# Design review: a minibinder for YqfC

The target is sporulation protein YqfC from Amedibacillus dolichus.

Target sequence: MRAYSAMVKRILLHRGESVLSIHNNKILLEHYEQILFISTNRVKVVTDAAEIEFVGEHIQVLALEKNELLMEGILSQVRFQHVQ

Starting binder: NEEDEEEEKDRLRVMIVVLINAFLDLLHAVEKEPGMSKERREELIDSMEELIEFFERLLERMEEVGMDDNRISLIRIVISQLREEIRKLRASQ

In silico complex, binder last:
């Protein structure tokens, strides 16, 4: 496990390593598997345990790596959908 | 040669972010202008077609340097989204 200075939402523990961190209008998703959709108000991403939908406004991409997505935006919801 | 390849990968990383944000800017423009004129609609379509060409060239370079399937797949998804937006704009006449 780890500790961050910001609120962190874990999707899976020992079998999944995806980590979602939100601090000041920055959104960092580590160890994502695929980005399914990206727009100014919705971003949908797949991880090993869940499909995550970010709902908000003024979404922009700050960094995009193989397994890491850093975005900036005003979020209104973060939705998790269990993946079997 | 290795230094040139690393510089190319660094350029591609920057270009991915630049082009994705250009795409997001175009989506924002469509959303803000309900009832836009025919001339403005054609201008946006032209911009989207030009952006697709940039994404297609980017994709070719990404495949040449062996970038990961995750980012390659996203670029293909964005191209598909752009084509869908163009179809919508053309249908709205």
């Amino acid at each position: 496990m780890r500790a961050y200075s910001a609120m962190v939402k874990r999707i899976l523990l020992h079998r999944g390593e995806s980590v979602l961190s939100i601090h000041n209008n920055k959104i960092l998703l580590e160890h994502y598997e695929q980005i399914l959709f990206i727009s100014t108000n919705r971003v949908k991403v797949v991880t090993d345990a869940a499909e995550i939908e970010f709902v908000g406004e003024h979404i922009q991409v700050l960094a995009l790596e193989k397994n890491e997505l850093l975005m900036e935006g005003i979020l209104s919801q973060v939705r998790f959908q269990h993946v079997q | 040669n290795e230094e040139d390849e690393e510089e190319e990968k660094d350029r591609l990383r920057v270009m991915i972010v630049v082009l994705i944000n250009a795409f997001l800017d175009l989506l924002h423009a469509v959303e803000k202008e309900p009832g836009m004129s025919k001339e403005r609609r054609e201008e946006l379509i032209d911009s989207m077609e030009e952006l697709i060409e940039f994404f297609e060239r980017l994709l070719e370079r990404m495949e040449e340097v062996g970038m990961d399937d995750n980012r390659i797949s996203l670029i293909r998804i964005v191209i598909s989204q752009l084509r869908e937006e163009i179809r919508k704009l053309r249908a709205s006449q």

Nothing here was measured; every structure and outcome is a computed prediction.

## 1. Arg13 to Ser, Leu74 to Gly

The binder's Arg13 forms a salt bridge with the target's Glu65, and its Leu74 rests against the target's Ile35 and Leu64. Adding these edits should leave predicted binding about the same, so the starting design remains the template.

Ser13 only grazes Glu65, and Gly74 has no lasting contact. New contacts from binder Ile16 to target Leu64 and binder Asn70 to target Tyr32 may compensate.

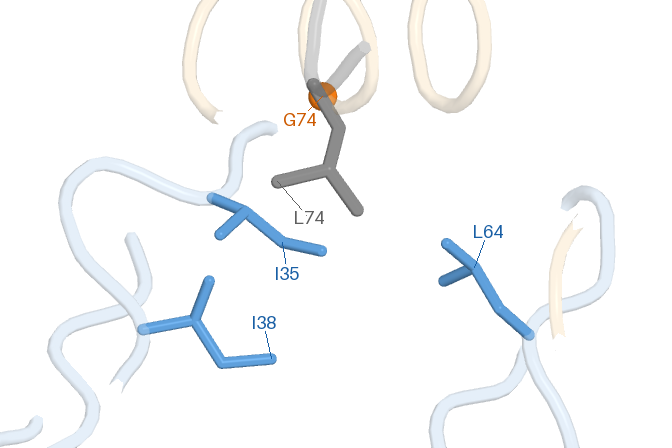
Leu74 to Gly beside target Ile35, Ile38 and Leu64, with the old side chain gray, the new one orange and target residues blue. These views use one predicted model apiece and draw its polar contacts as dashes; a bond that most other predictions lack is treated as absent in the text.

## 2. Phe23 to Tyr, Ile77 to Val

Phe23, on the binder's first helix, brushes the target's Ile38, while Ile77, on the third, sits against the target's Leu36. The predicted interaction benefits, and this variant becomes the template.

Tyr23 hydrogen-bonds to the Ile38 backbone as binder Gln81 lets go of it, and binder Asp25 gains a hydrogen bond to target Gln60. Val77 hardly reaches Leu36. The added hydroxyl plausibly helps, though neither edit is tested alone.

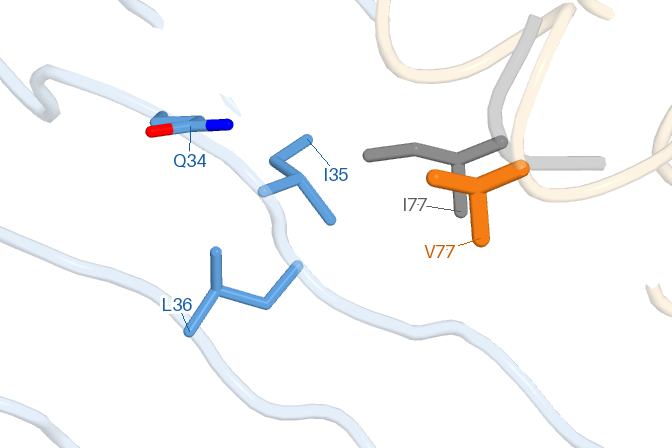
Ile77 to Val beside target Gln34, Ile35 and Leu36.

## 3. Arg13 to Met, Asn21 to Asp

Arg13 pairs with the target's Glu65, and Asn21 hydrogen-bonds to the backbone of the target's Val61. Set against the template, this variant is predicted to be a far weaker binder.

The prediction cannot place it reliably. Since serine was tolerated at 13, suspicion falls on Asp21, which lacks asparagine's hydrogen-bond donor and brings a charge toward the target strand.

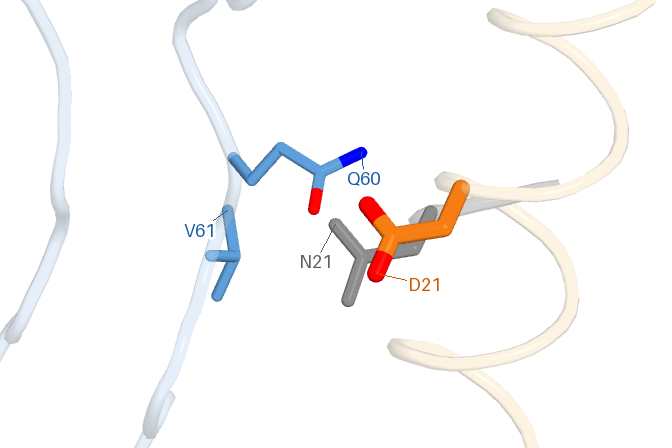
Asn21 to Asp, overlaid on the template's pose, beside target Gln60 and Val61.

## 4. Asp68 to Leu, Val77 to Pro

Asp68, in a binder loop, lies against the target's Lys66, and Val77 skims the target's Leu36. According to the prediction, these edits make the binder much worse at holding the target.

No trustworthy arrangement emerges. Proline may disrupt the third helix, although Leu68 could also contribute.

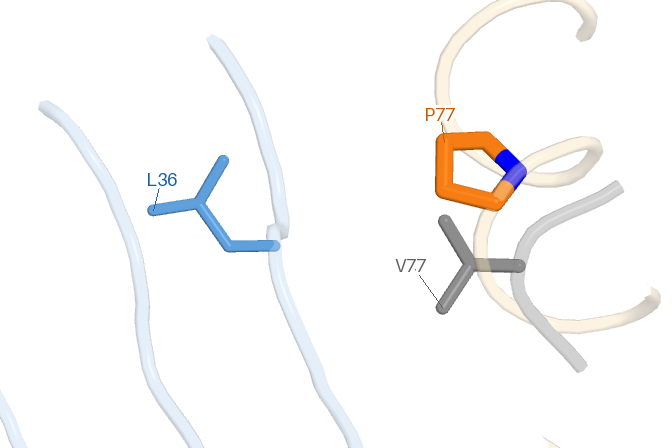
Val77 to Pro, overlaid on the template's pose, beside target Leu36.

## 5. Tyr23 to Glu, Glu31 to Leu

Tyr23 hydrogen-bonds to the target's Ile38 backbone, and Glu31 to the target's Thr40. My read of the prediction is a probable loss in affinity.

Both bonds disappear, leaving Glu23 just touching Ile38 and Leu31 just touching target Asn41. The Asp25 bond to target Gln60 also goes. A carboxylate probably substitutes poorly for an aromatic donor beside hydrophobic Ile38.

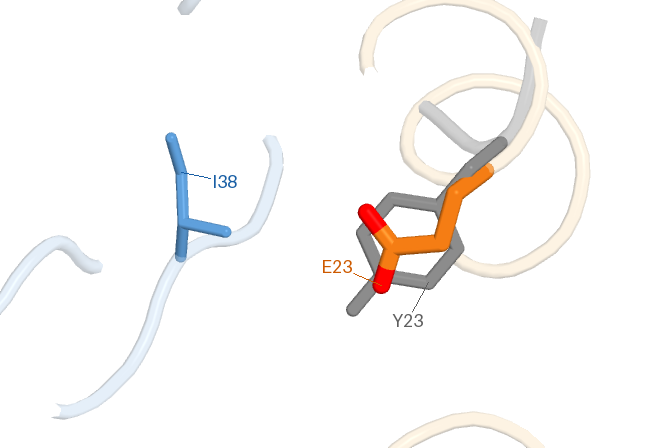
Tyr23 to Glu beside target Ile38.

## 6. Arg71 to Lys, Leu74 to Asn

Arg71 lies along the target's Leu64, Glu65 and Lys66, bonding to the Leu64 backbone and pairing with Glu65. Leu74 meets the target's Ile35, Ile38 and Leu64. Predicted affinity for this variant drops sharply.

Its placement is uncertain. Glycine was tolerated at 74, so burying a polar amide may cost more than leaving a gap. Lysine's more limited hydrogen bonding could matter too.

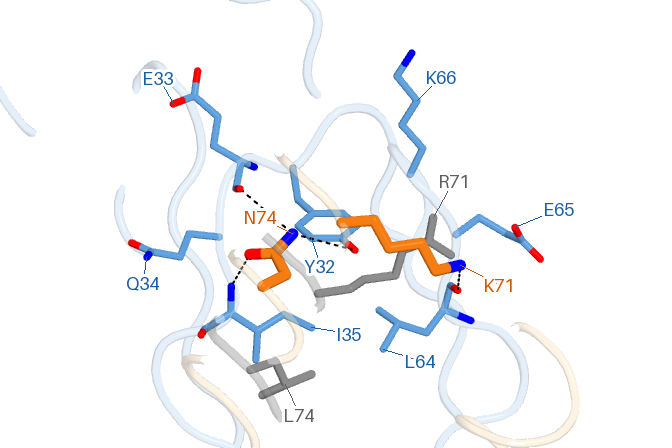
Arg71 to Lys and Leu74 to Asn near target Tyr32 to Ile35 and Leu64 to Lys66.

## 7. Arg13 to Met, Leu24 to His

Arg13 bridges to the target's Glu65, while Leu24 nestles among the target's Ile38, Ser39, Thr40 and Gln60. These edits should make predicted binding much weaker.

The complex has no dependable geometry. A polar ring may fit leucine's niche badly, but Met13 also featured in variant 3 and cannot be cleared.

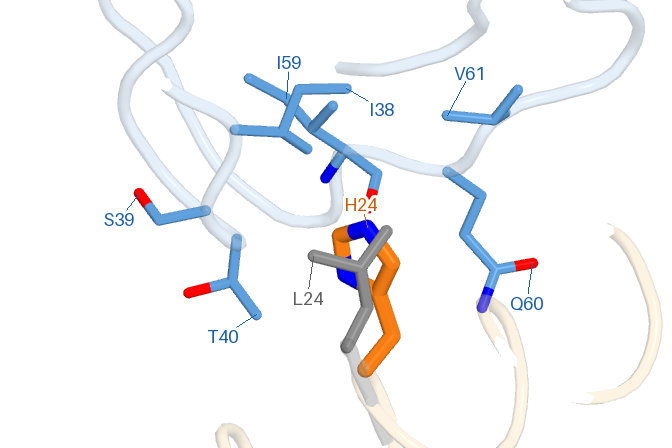
Leu24 to His, overlaid on the template's pose, among target Ile38 to Thr40 and Ile59 to Val61.

## 8. Asp25 to Ser, Asp68 to His

Asp25 hydrogen-bonds to the target's Gln60, and Asp68 touches the target's Lys66. The modelled interaction suffers.

Neither replacement keeps a steady contact, though binder Asp69 takes over at Lys66. The binder also loses Arg13's salt bridge and Leu74's contact with target Leu64. Serine may be too short to reach Gln60.

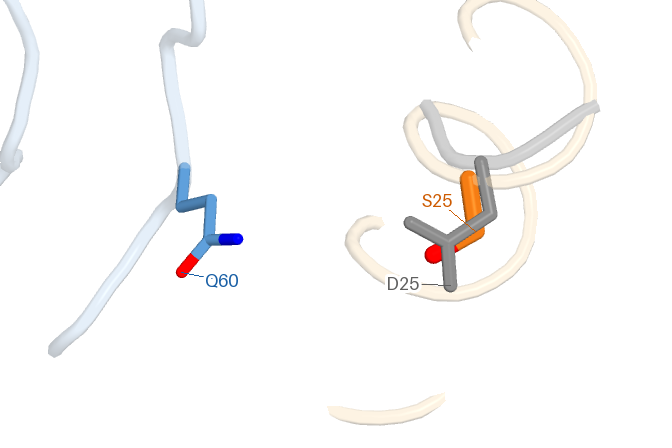
Asp25 to Ser beside target Gln60.

## 9. Arg13 to His, Asn21 to Trp

Arg13 engages the target's Glu65, and Asn21 the target's Val61 backbone. Compared with the template, this variant is expected to bind far more weakly.

His13 bonds to the target's Leu64 backbone. Trp21 keeps the Val61 bond and leans on target Gln60, which loses its bond to binder Asp25. Crowding is possible, but the contacts do not explain so large a drop.

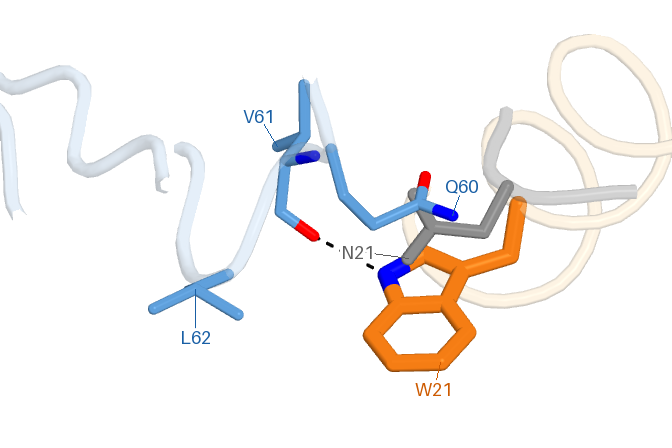
Asn21 to Trp beside target Gln60, Val61 and Leu62.

## 10. Arg71 to Glu, Leu74 to Arg

Arg71 spans the target's Leu64 to Lys66, and Leu74 covers the target's Ile35, Ile38 and Leu64. The prediction has these edits making the binder much worse at holding the target.

The binder shifts. Glu71 retains only Lys66, while Arg74 reaches target Tyr32, Glu33, Lys66 and Asn67. Binder Tyr23 and Asp25 lose their hydrogen bonds. Repulsion from Glu65 and a charge displaced from a hydrophobic patch are both plausible causes.

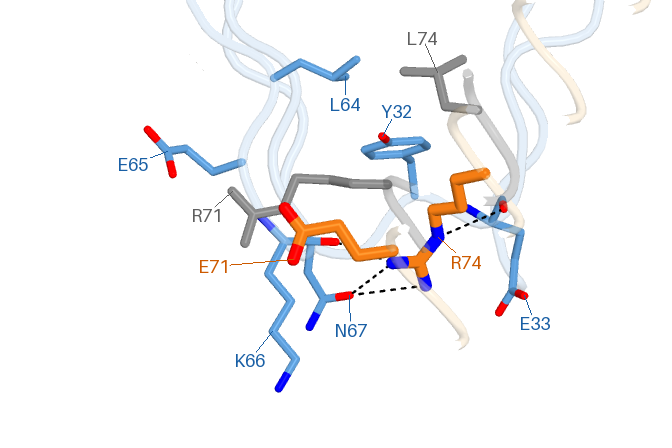
Arg71 to Glu and Leu74 to Arg, with the old binder overlaid on the new pose, near target Tyr32, Glu33 and Leu64 to Asn67.

## 11. Tyr23 to Asn, Leu27 to Phe

Tyr23 bonds to the target's Ile38 backbone, and Leu27 rests on the target's Ser39. I read the prediction as a large loss in affinity.

Neither new residue holds a contact, and Asp25 releases target Gln60. Asparagine probably lacks tyrosine's reach, while phenylalanine may suit the small, polar target loop poorly.

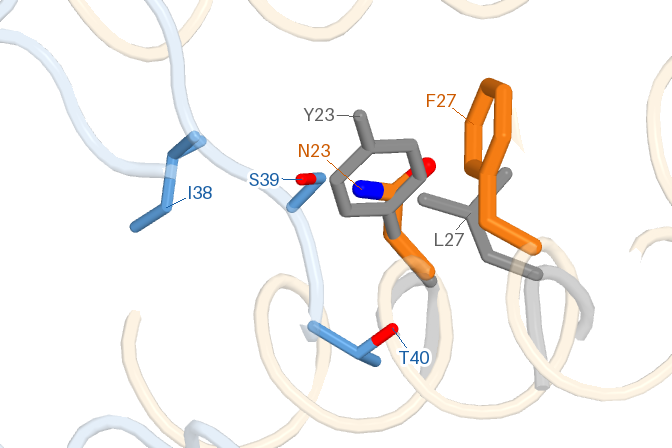
Tyr23 to Asn and Leu27 to Phe beside target Ile38, Ser39 and Thr40.

## 12. Leu24 to Ala, Leu27 to Glu

Leu24 contacts the target's Ile38, Ser39, Thr40 and Gln60, and Leu27 shares Ser39. Predicted affinity goes down steeply.

Ala24 keeps only Ile38 and Ser39, and Glu27 grazes target Phe37 and Ile38. Binder Tyr23, Asp25 and Glu31 all lose hydrogen bonds, suggesting that one or both leucines help seat the helix.

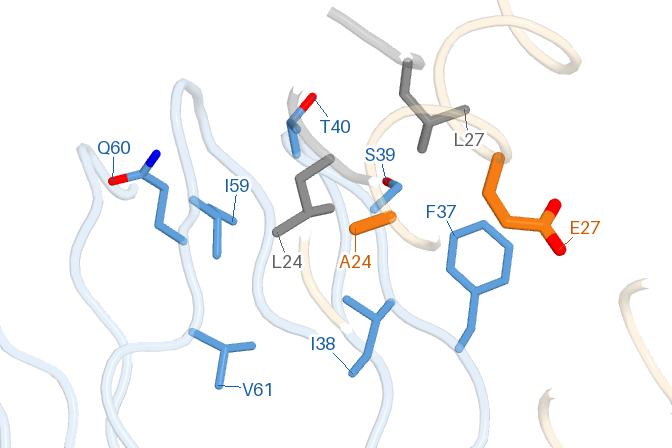
Leu24 to Ala and Leu27 to Glu among target Phe37 to Thr40 and Ile59 to Val61.

## 13. Asp68 to Gln, Gln81 to Phe

Asp68 touches the target's Lys66, and Gln81 lies on the target's Phe37. These edits should make little difference to predicted binding, so the template stands.

Phe81 preserves the Phe37 contact, and binder Asp69 replaces residue 68 at Lys66. Both positions appear to allow some freedom.

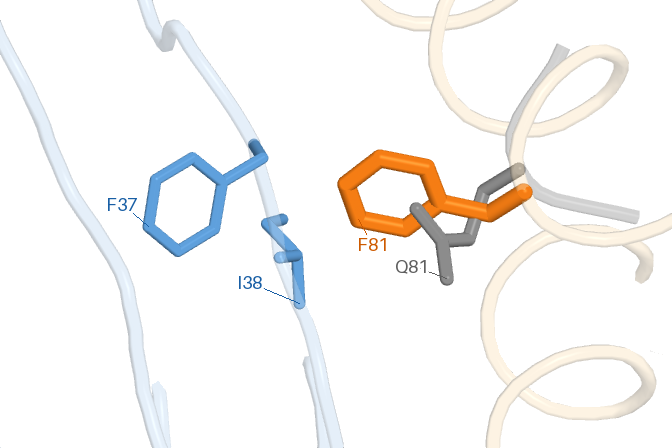
Gln81 to Phe beside target Phe37 and Ile38.

## 14. Glu31 to Lys, Arg71 to Gln

Glu31 bonds to the target's Thr40, while Arg71 grips the target's Leu64 to Lys66. The computed interaction is essentially unaffected, and neither edit is kept.

Lys31 brushes target Asn41. Gln71 still touches Leu64 and bonds to the Glu65 backbone. Both salt bridges to Glu65 vanish, perhaps offset by binder Asp68 pairing with Lys66 and binder Ser73 bonding to target Gln34.

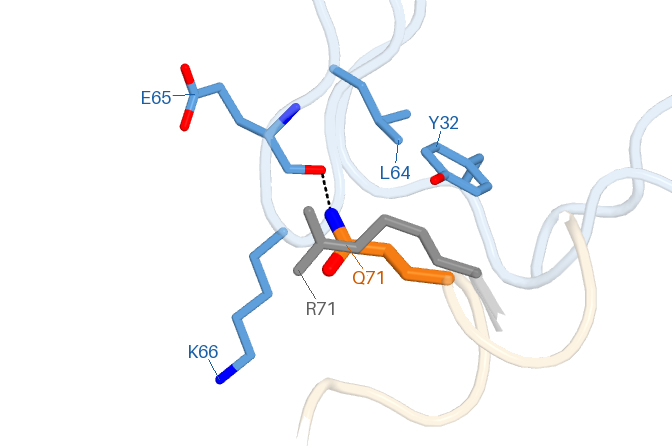
Arg71 to Gln beside target Tyr32, Leu64, Glu65 and Lys66.

## 15. Val17 to Gly, Leu27 to Ile

Val17 sits against the target's Ala63, and Leu27 against the target's Ser39. Next to the template, this variant is a much weaker binder in the prediction.

Gly17 loses contact, Ile27 only skims target Thr40, and Asp25 again releases target Gln60. Glycine removes hydrophobic surface and may loosen the helix, while isoleucine's branching may fit less well.

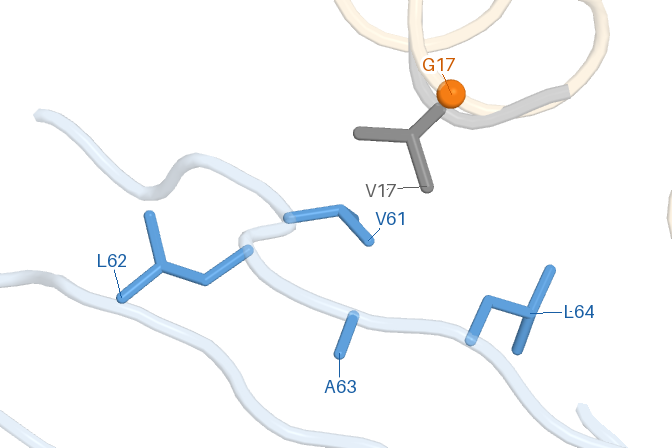
Val17 to Gly beside target Val61 to Leu64.

## 16. Leu27 to Gln, His28 to Tyr

Leu27 rests on the target's Ser39, and His28 lightly touches the target's Thr40 and His58. According to the prediction, these edits make the binder better at holding the target, and this variant becomes the template.

Gln27 contacts Ser39 and Thr40 and bonds to the Thr40 backbone. Tyr28 settles against Thr40 and His58, while binder Glu31 switches to target Asn41. A flexible amide and a larger ring seem to complement these polar loops, though their contributions cannot be separated.

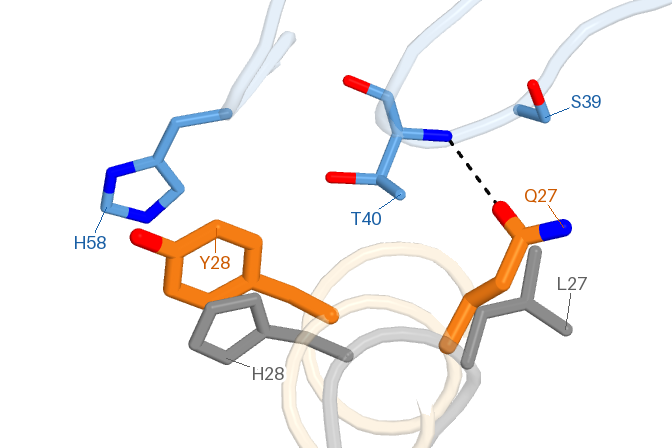
Leu27 to Gln and His28 to Tyr beside target Ser39, Thr40 and His58.

## 17. Leu24 to Ala, Val78 to Thr

Leu24 contacts the target's Ile38, Ser39 and Gln60, and Val78 just reaches Ile38. My read of this prediction is a large loss in affinity, so the template stays.

Ala24 no longer reaches Gln60, and Thr78 has no stable contact. As in variant 12, binder Tyr23 and Asp25 lose their hydrogen bonds, pointing to the shared alanine edit as a likely cause.

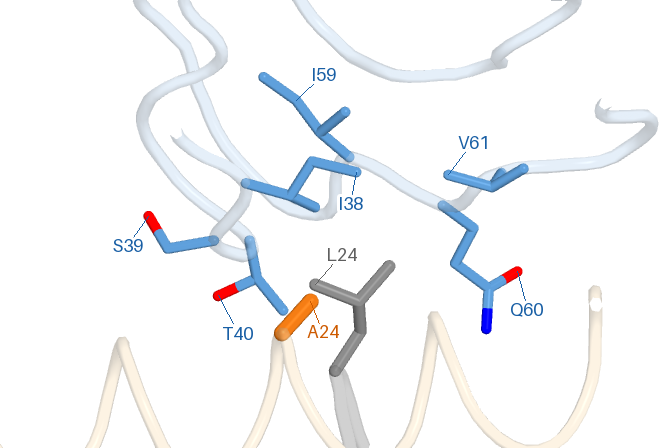
Leu24 to Ala among target Ile38 to Thr40 and Ile59 to Val61.

## What the target wants

The best design is variant 16, carrying Phe23 to Tyr, Leu27 to Gln, His28 to Tyr and Ile77 to Val. It is predicted to bind far better than the start, with a confidently modelled interface.

Final binder: NEEDEEEEKDRLRVMIVVLINAYLDLQYAVEKEPGMSKERREELIDSMEELIEFFERLLERMEEVGMDDNRISLIRVVISQLREEIRKLRASQ

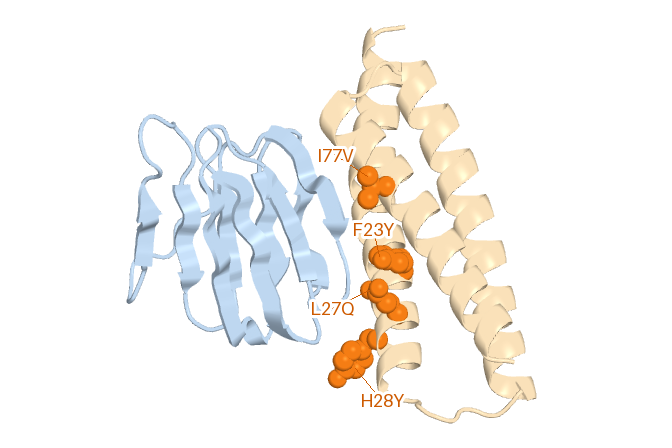
The final complex, with the target pale blue, the binder pale orange and the changed side chains as orange spheres.

Because edits came in pairs, preferences at single positions are inferences. On the binder's first helix, the predictions favor hydrophobic Val17 and Ile20 against target Val61, and leucine at 24 between target Ile38 and Gln60. Around them belong side chains that can bond to the target's backbone: Asn21 to Val61, Tyr23 to Ile38 and Gln27 to Thr40. Aromatic Tyr28 covers target Thr40 and His58. Asp25's bond to target Gln60 is worth preserving, since it disappears in every weaker variant whose contacts can be read.

On the third helix, Arg71 and Leu74 hold the target's Leu64 region, and Gln81 meets its Phe37. The salt bridges to target Glu65 appear dispensable, and binder positions 13, 31, 68 and 81 each tolerate at least one replacement. The predictions argue against shrinking binder residues 17, 23 or 24, placing acid or bulk at 21, putting polar or charged groups at 74, reversing the charge at 71, or introducing proline into the helix.